User: The target is the DUF3850 domain-containing protein, from bacteria. Here are the starting sequences.

Target: MLHELKTWPKHFADVRAGIKTAELRLNDRNYQPGDVLVLREYDPEAAEYTGEVETRTITHVLEGEAWLQPGVVMLSMSGGERDASRT

Starting nanobody, numbered straight along the chain: QVQLVESGGGSVQAGGSLRLSCAASGSIFNIYMMGWFRQAPGKEREGVAALNVELGRAYYADSVKGRFTVSLDNAKNTVYLQMNSLKPEDTALYYCAAFERRGGTYRLYGRSSYWGQGTQVTVSA

Co-folded model of the target and the binder:
């Protein structure tokens, strides 16, 4: 399943750099491990998407934790299966 | 750098079929996901279909499920989008995209996605 997500420029840059590897989202989409996140950069000051896009694969869904707001999940995400650091 | 060249766009009547091609060349070793996006006039670019080239797994937008099929020819480094049962709402400029692997200490900065120039698909009522 493809899930398109609006992403603020700061967070988008951190995802693109490989620093930000998780998303917190309301689970209104029934996110599943193996699904694809399509992260679309959105500039709130211009009220428009910039056209920049990143993709990531969901590797884990954390839900039902007392310290998460109701209905919120943490989505762990990867930019590929063959990351050398995963050996 | 990765280069992407789309082809196969054109005009077709509603209910018709088209097959788009996206040939990838250059430094493609780090690409884990390839896909198709589209942008209709006055609308935002949206994802249509994607293929995780490491797992061979395809993903689709709800609006095209059952009508579109994405596939890969590894020998040619070419991704295809077979579009069947086309509707006027499918009219758009279709882009091929490729996404580099990200994670660990691998590629912490710089360009991580590559895009073709697009190929027009027009579906007449």
């Amino acid at each position: 399943m493809l899930h398109e997500l609006k992403t603020w420029p700061k967070h988008f840059a951190d995802v693109r750099a490989g620093i930000k590897t998780a998303e917190l989202r309301l689970n209104d989409r029934n996110y599943q491990p193996g699904d694809v996140l399509v992260l679309r950069e959105y500039d709130p000051e211009a009220a428009e998407y910039t056209g920049e896009v990143e993709t990531r694969t969901i590797t884990h869904v954390l839900e039902g934790e007392a310290w998460l707001q109701p209905g919120v999940v943490m989505l762990s995400m990867s930019g590929g299966e063959r990351d050398a650091s995963r050996t | 750098q990765v280069q992407l060249v789309e082809s196969g766009g054109g005009s077709v009547q509603a209910g018709g079929s088209l097959r788009l091609s996206c040939a990838a060349s250059g430094s493609i070793f780090n690409i884990y996901m390839m896909g198709w996006f589209r942008q209709a006039p006055g609308k935002e670019r949206e994802g249509v279909a994607a293929l995780n080239v490491e797992l061979g797994r395809a993903y689709y937008a709800d609006s095209v499920k059952g009508r579109f099929t994405v596939s890969l020819d590894n020998a040619k480094n070419t991704v295809y989008l077979q579009m069947n049962s086309l509707k006027p709402e499918d009219t758009a400029l279709y882009y091929c995209a490729a996404f580099e692997r990200r994670g660990g200490t691998y590629r912490l900065y710089g360009r991580s996605s590559y895009w073709g120039q697009g190929t027009q698909v027009t579906v007449s009522a």

Reply: Every structure and every ranking discussed here is a computer model's estimate, and nothing has been measured at the bench.

User: The first mutant is R57Q + Y59W. What do those residues do in the starting design, and how does the mutant fare?

Reply: Both sit in CDR2. Arg57 only grazes the target's Gly34. Tyr59 does more: it packs on the target's Leu2 and Val36, and its side chain hydrogen-bonds to the backbone of Gly34. The mutant ranks worse than the starting design, which remains the current lead. The model does not place the new side chains with confidence, so there are no new contacts to read. Trp is bulkier than Tyr and lacks its hydroxyl, which may cost that hydrogen bond, though the two changes are not separated.

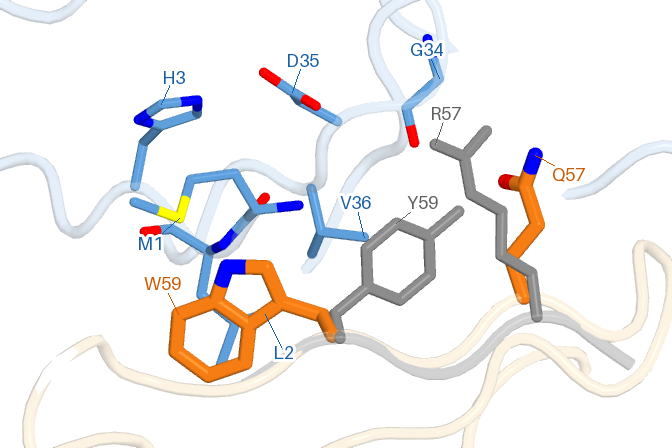
Close-up of Y59W + R57Q, modelled onto the earlier pose, with the old side chains in gray, the new ones in orange, and the target's Met1, Leu2, His3, Gly34, Asp35 and Val36 in blue. Each close-up shows one of several predicted models, with close polar atoms joined by dashes; only those that persist from model to model count as bonds in the text.

User: What about Y32D + G103S, in CDR1 and CDR3?

Reply: Tyr32 hydrogen-bonds to both the side chain and the backbone of the target's Thr55, and its ring lies against the target's Gly79 and Gly80. Gly103 has no lasting contact. The predicted effect is negative, so the lead is unchanged. No reliable placement comes with the mutant. A plausible reason is that Asp has no aromatic ring to cover the two glycines.

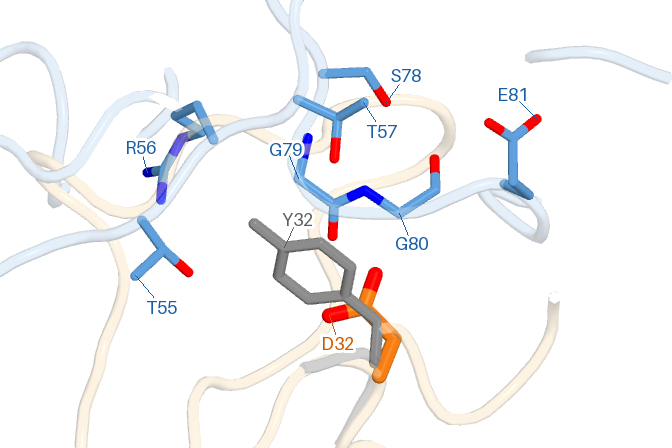
Close-up of Y32D, modelled onto the earlier pose, with the target's Thr55, Arg56, Thr57, Ser78, Gly79, Gly80 and Glu81.

User: Now Y32N + E54K. Asn is polar but uncharged. What does Glu54 touch?

Reply: Glu54, in CDR2, hydrogen-bonds to the backbone of the target's Glu81 and Arg82 and also packs on Arg82. Tyr32 holds the Thr55 and glycine contacts just described. This mutant is predicted to bind more weakly than the lead, and its contacts cannot be read with confidence. Lys puts a positive charge where a negative one sat beside the target's Arg82, so repulsion may contribute. Asn32 may matter as well, and this pairing cannot say which weighs more.

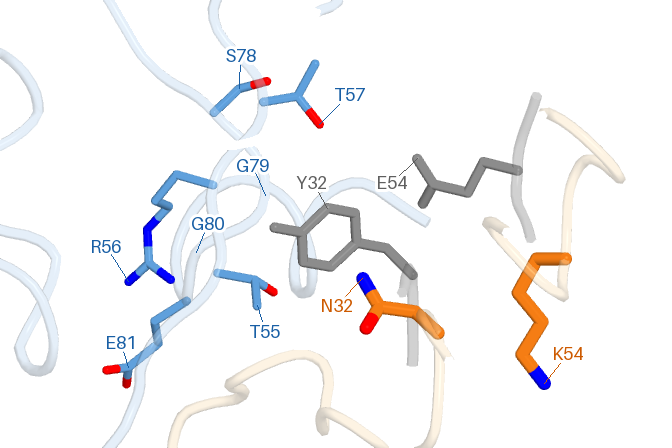
Close-up of Y32N + E54K, with the target's Thr55, Arg56, Thr57, Ser78, Gly79, Gly80 and Glu81.

User: Suppose Y32N is paired with Y59S instead?

Reply: That alters two tyrosines, one at the Thr55 and glycine patch, the other against the target's Leu2, Val36 and Gly34. The mutant ranks worse, and the starting design stays in front. Its new contacts are unresolved. Both replacements are small and have no ring, so lost packing at either site is a likely factor.

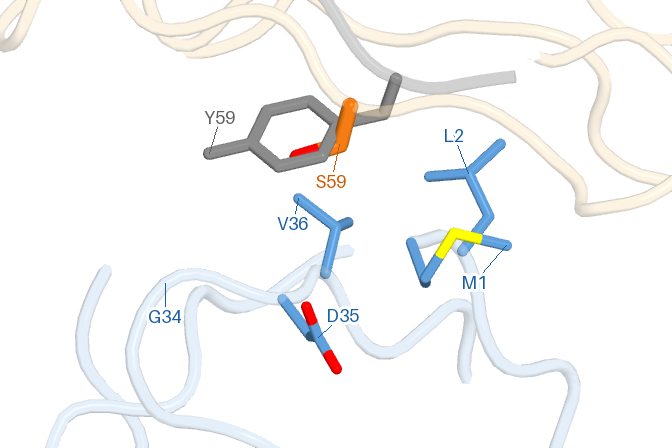
Close-up of Y59S, with the target's Met1, Leu2, Gly34, Asp35 and Val36.

User: Next is a triple: L55W + F99Y + Y109Q. Where are these residues?

Reply: Leu55 is in CDR2 and just brushes the target's Glu81. Phe99 and Tyr109 are in CDR3: Phe99 packs on the target's Val53, Glu54 and Thr55, while Tyr109 makes only slight contact with Ala17. Together the changes are predicted to be harmful, and none is kept. With no trustworthy pose, blame cannot be assigned. One possibility is that the hydroxyl of Tyr99 sits poorly where Phe had packed.

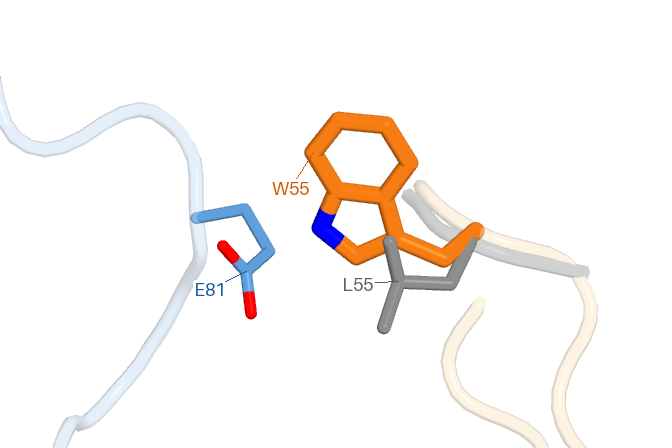
Close-up of L55W, modelled onto the earlier pose, with the target's Glu81.

User: Then R102V + G104R, both in CDR3. One removes an arginine and the other adds one.

Reply: Arg102 hydrogen-bonds through its side chain to the backbone of the target's Arg16 and packs on the target's Arg56, but that puts two positive charges close together. Its backbone also pairs with that of Gly79. Gly104 has no steady contact. The mutant ranks better, so both changes carry forward in a new lead.

Val102 loses the bond to Arg16 but keeps the packing on Arg56 and the backbone pairing with Gly79. Arg104 only skims Gly18 and Ser85, and the binder's Tyr60 gains a backbone-to-backbone hydrogen bond with the target's Leu2. Relief of the charge clash at Arg56 is a reasonable explanation, although Arg104's share is unknown.

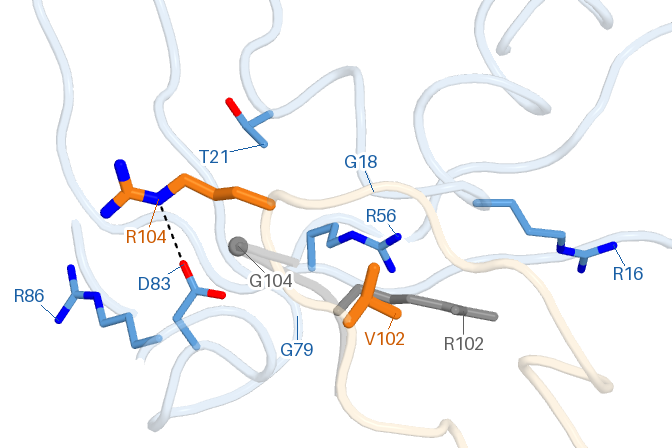
Close-up of R102V + G104R, with the target's Arg16, Gly18, Thr21, Arg56, Gly79, Asp83 and Arg86.

User: On that new lead, what happens with Y59F + F99L + R107K?

Reply: In the current lead, Tyr59 packs on the target's Leu2, Gly34, Asp35 and Val36 and still hydrogen-bonds to the backbone of Gly34. Phe99 covers Val53, Glu54 and Thr55, and Arg107, in CDR3, packs on Ala17. The mutant ranks far worse, and the lead stands. The model gives no dependable new contacts. Phe59 cannot make Tyr's side-chain hydrogen bond, and that may be part of the loss, but three changes are tangled together here.

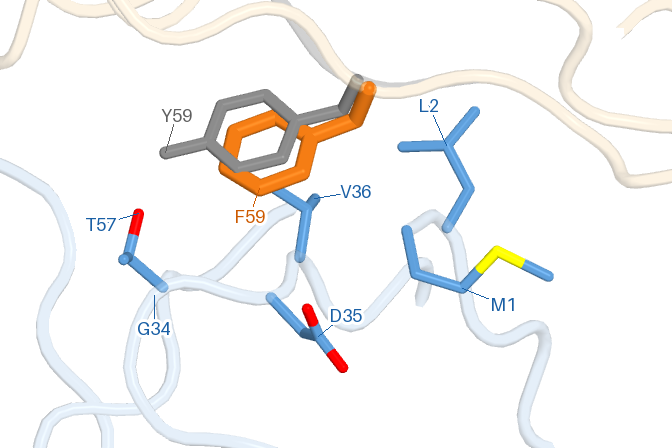
Close-up of Y59F, modelled onto the earlier pose, with the target's Met1, Leu2, Gly34, Asp35, Val36 and Thr57.

User: And G103S + S113M?

Reply: Both CDR3 residues have light contacts in the lead: Gly103 with the target's Asp83 and Ala84, Ser113 with Arg16 and Val53. The predicted effect is negative, and neither change is adopted. The old contacts are too slight to explain much, and the new ones are uncertain. Met does swap a polar side chain for a greasy one, which may not suit the spot near Arg16.

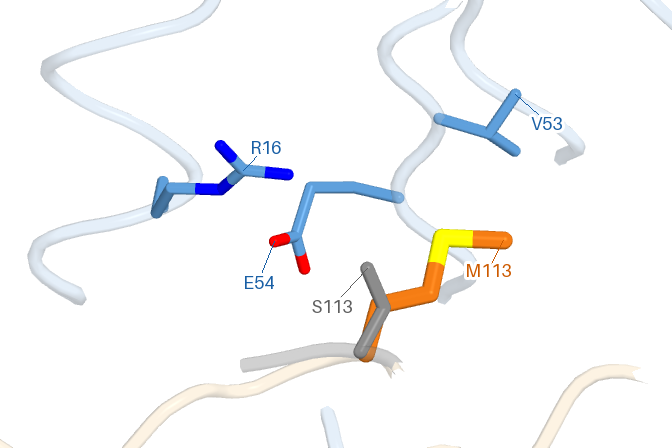
Close-up of S113M, modelled onto the earlier pose, with the target's Arg16, Val53 and Glu54.

User: Consider Y32S + V102D + S112Y. Asp102 would put a negative charge near the target's Arg56. What is Ser112 doing?

Reply: Ser112, in CDR3, hydrogen-bonds to the target's Arg16 and Glu54. Tyr32 keeps its Thr55 bonds and glycine packing, and Val102 packs on Arg56 while pairing through its backbone with Gly79. This mutant is predicted to bind far more weakly than the lead, which is retained. An opposite charge near Arg56 might have been expected to help, so charge alone does not account for the result. Replacing small Ser112 with bulky Tyr could cause crowding, but the pose is too uncertain to settle it.

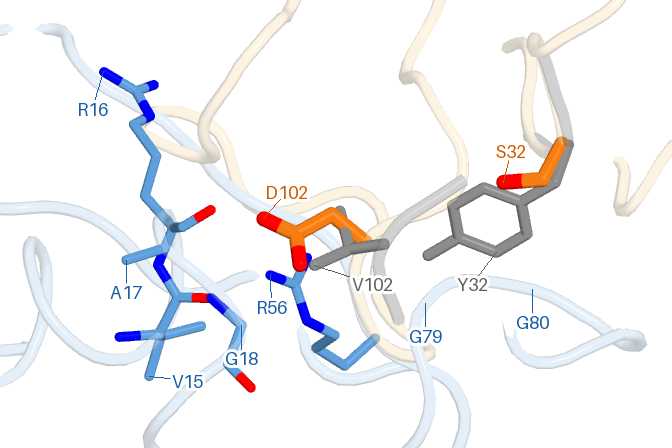
Close-up of Y32S + V102D, modelled onto the earlier pose, with the target's Val15, Arg16, Ala17, Gly18, Arg56, Gly79 and Gly80.

User: A gentler pair, at least in size: F99Y + V102T. How does it compare?

Reply: Phe99 lies on the target's Val53, Glu54 and Thr55, and Val102 has the Arg56 and Gly79 contacts. The mutant ranks far worse, so Phe99 and Val102 both stay. Again, the contacts cannot be seen reliably. The added hydroxyl at 99 is a possible culprit in a site that holds a purely nonpolar ring, but Thr102 arrived with it and cannot be cleared by this test.

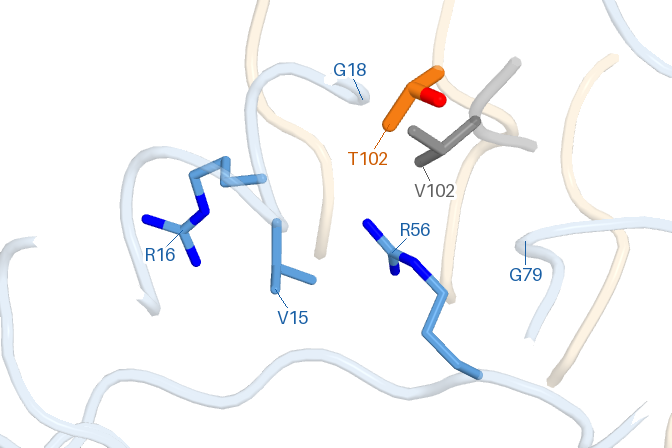
Close-up of V102T, modelled onto the earlier pose, with the target's Val15, Arg16, Gly18, Arg56 and Gly79.

User: Y59F returns, now with F99H. Does the different partner matter?

Reply: The old contacts are the same: Tyr59 at Leu2, Gly34, Asp35 and Val36 of the target, and Phe99 at Val53, Glu54 and Thr55. The changes are together predicted to be strongly harmful, and the lead does not move. No confident arrangement emerges. His is more polar than Phe and may pack less well at 99, while Phe59 again lacks the hydroxyl. The two effects remain unseparated.

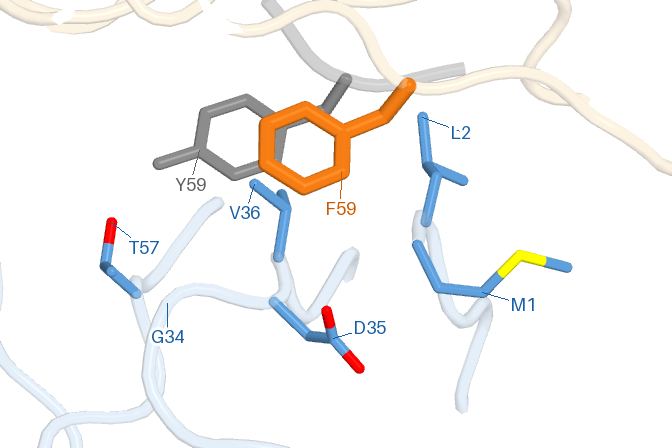
Close-up of Y59F, with the target's Met1, Leu2, Gly34, Asp35, Val36 and Thr57.

User: Now Y59E + V102T + S113N. Glu would sit near the target's Asp35. What is the prediction?

Reply: Tyr59 and Val102 have the roles already described, and Ser113 just reaches the target's Arg16 and Val53. This mutant is predicted to bind more tightly, and all three changes enter the new lead.

Glu59 hydrogen-bonds to the backbone of Met1 and packs on Met1, Gly34, Asp35 and Val36, despite lying near the like charge of Asp35. Thr102 keeps Val's contacts with Arg56 and Gly79. Asn113 hydrogen-bonds to the backbone of Val53, and the binder's Arg57 now packs on Gly34. The new polar contacts at 59 and 113 probably help, but the gain belongs to the trio. Thr102 is evidently tolerated in this setting.

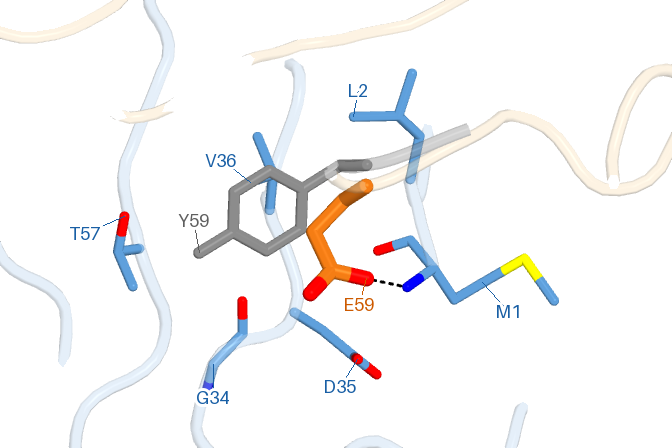
Close-up of Y59E, with the target's Met1, Leu2, Gly34, Asp35, Val36 and Thr57.

User: What if Tyr comes back at 59, together with a charge reversal at 54: E54R + E59Y?

Reply: In this lead Glu54 has only light contact with the target's Gly80 and Glu81, while Glu59 holds the Met1 bond and its surrounding packing. The mutant ranks far worse, and both glutamates remain. The new side chains are not confidently placed. Arg54 brings positive charge towards the target's Arg82 region, a possible penalty, and E59Y gives up the Glu contacts. Either could be responsible.

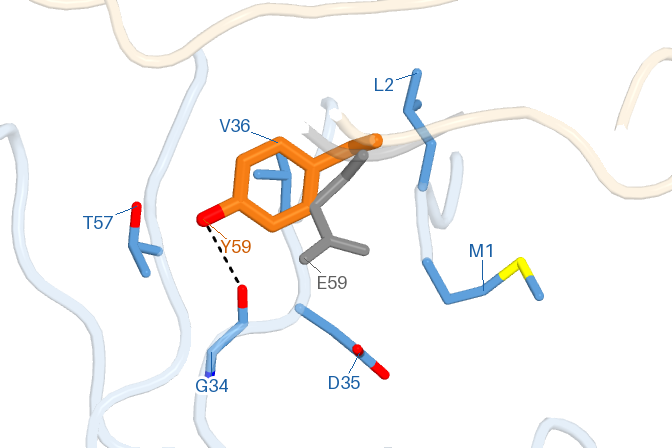
Close-up of E59Y, with the target's Met1, Leu2, Gly34, Asp35, Val36 and Thr57.

User: And two tyrosines at once, A50Y + T102Y?

Reply: Ala50, in CDR2, lightly touches the target's Leu2 and Val36. Thr102 packs on Arg56 and pairs through its backbone with Gly79. The predicted effect is negative and large, so the lead is untouched. There is no clear pose to inspect. Both side chains become much larger, and crowding at one site or both is the simplest guess.

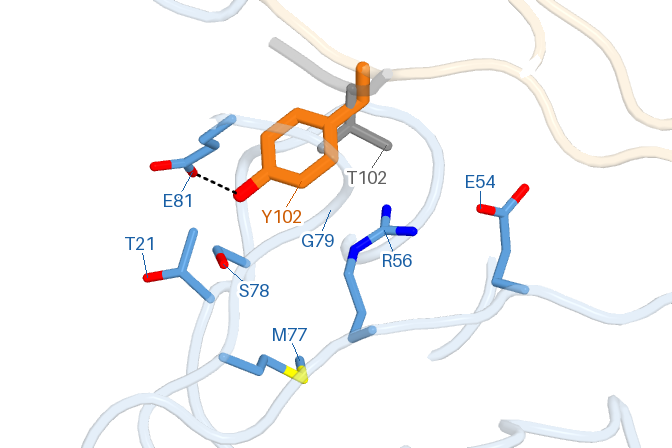
Close-up of T102Y, with the target's Thr21, Glu54, Arg56, Met77, Ser78, Gly79 and Glu81.

User: E54D + T102V makes two small changes, one of them restoring Val at 102. What follows?

Reply: Glu54 grazes the target's Gly80 and Glu81, and Thr102 has the Arg56 packing and Gly79 backbone pairing. The pair is predicted to be helpful, and becomes the new lead. Asp54 now only touches Gly80 lightly. Val102 keeps the backbone pairing and packs on Gly79 and Glu81 instead of Arg56. The nonpolar side chain may pack a little better there, but Asp54 could also contribute.

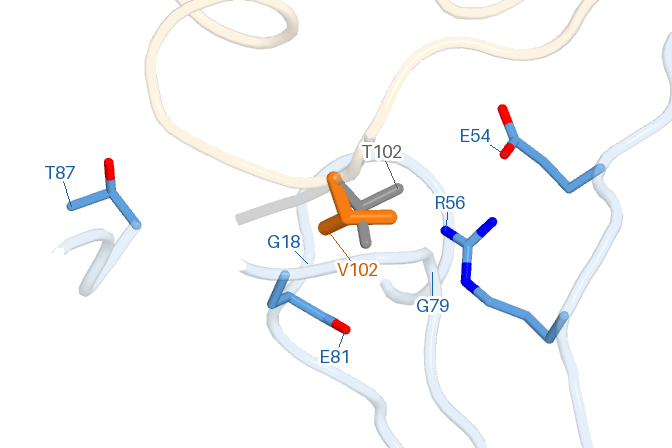
Close-up of T102V, with the target's Gly18, Glu54, Arg56, Gly79, Glu81 and Thr87.

User: What does R101W + R104M do to it?

Reply: Arg101, in CDR3, hydrogen-bonds through its side chain to the backbone of the target's Gly80 and packs on Gly80 and Arg82, although it lies near Arg82's like charge. Arg104 has no steady contact. The mutant ranks far worse, and both arginines stay. Its contacts are not resolved. Trp101 may fail to replace Arg's hydrogen bond to Gly80, whereas the contacts offer no explanation for any effect at 104.

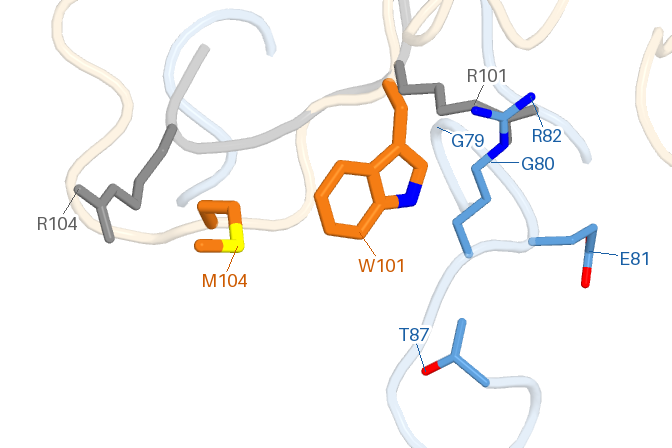
Close-up of R101W + R104M, with the target's Gly79, Gly80, Glu81, Arg82 and Thr87.

User: Which design is best overall, and what does this target want from a binder?

Reply: The best is the lead formed by E54D + T102V. Relative to the start it carries E54D, Y59E, R102V, G104R and S113N, and it ranks far better, with a moderately confident predicted interface.

Final nanobody: QVQLVESGGGSVQAGGSLRLSCAASGSIFNIYMMGWFRQAPGKEREGVAALNVDLGRAEYADSVKGRFTVSLDNAKNTVYLQMNSLKPEDTALYYCAAFERVGRTYRLYGRSNYWGQGTQVTVSA

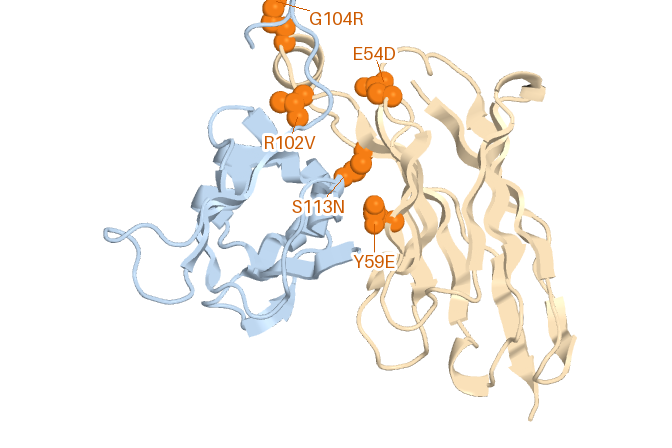
The whole final complex, with the target in pale blue, the binder in pale orange, and the side chains that differ from the start as orange spheres.

User: Which lessons carry over to a new design?

Reply: The predictions favor an aromatic, hydrogen-bonding Tyr32 over the target's Thr55, Gly79 and Gly80. Asp, Asn and Ser there all appear in mutants that rank worse, though always with partners. They also favor a plain Phe99 against Val53 and Thr55, since Tyr, Leu and His each sit in losing combinations.

At 59, the side chain should pack near Val36 while offering a polar group to the target's backbone. Tyr does this in the start and Glu in the final design, while Trp, Ser and Phe come only in losing mutants. Glu's closeness to Asp35 is a remaining flaw.

At 102, a small, uncharged side chain looks best. Val is in the final design and Thr is acceptable in one combination, while Arg brings like charge near Arg56, and Asp and Tyr appear in poor mutants. Asn113 reaches the backbone of Val53, small Ser112 bonds to Arg16 and Glu54, and Arg101 bonds to the backbone of Gly80. At 54, a short acidic residue is favored over Lys or Arg, near the target's Arg82.

The framework helps too: Arg45 and Gly47 bond through their backbones to the target's Arg40 and Glu4, and Phe37 and Trp115 pack on Val53. None of these was varied, so their importance is inferred from contacts alone.

What to avoid, then, is losing the rings at 32 and 99, adding bulk at tight spots such as 50 or 112, and placing positive charge near Arg56 or Arg82 without a compensating contact. Most changes were tried in company, so these are leanings rather than rules.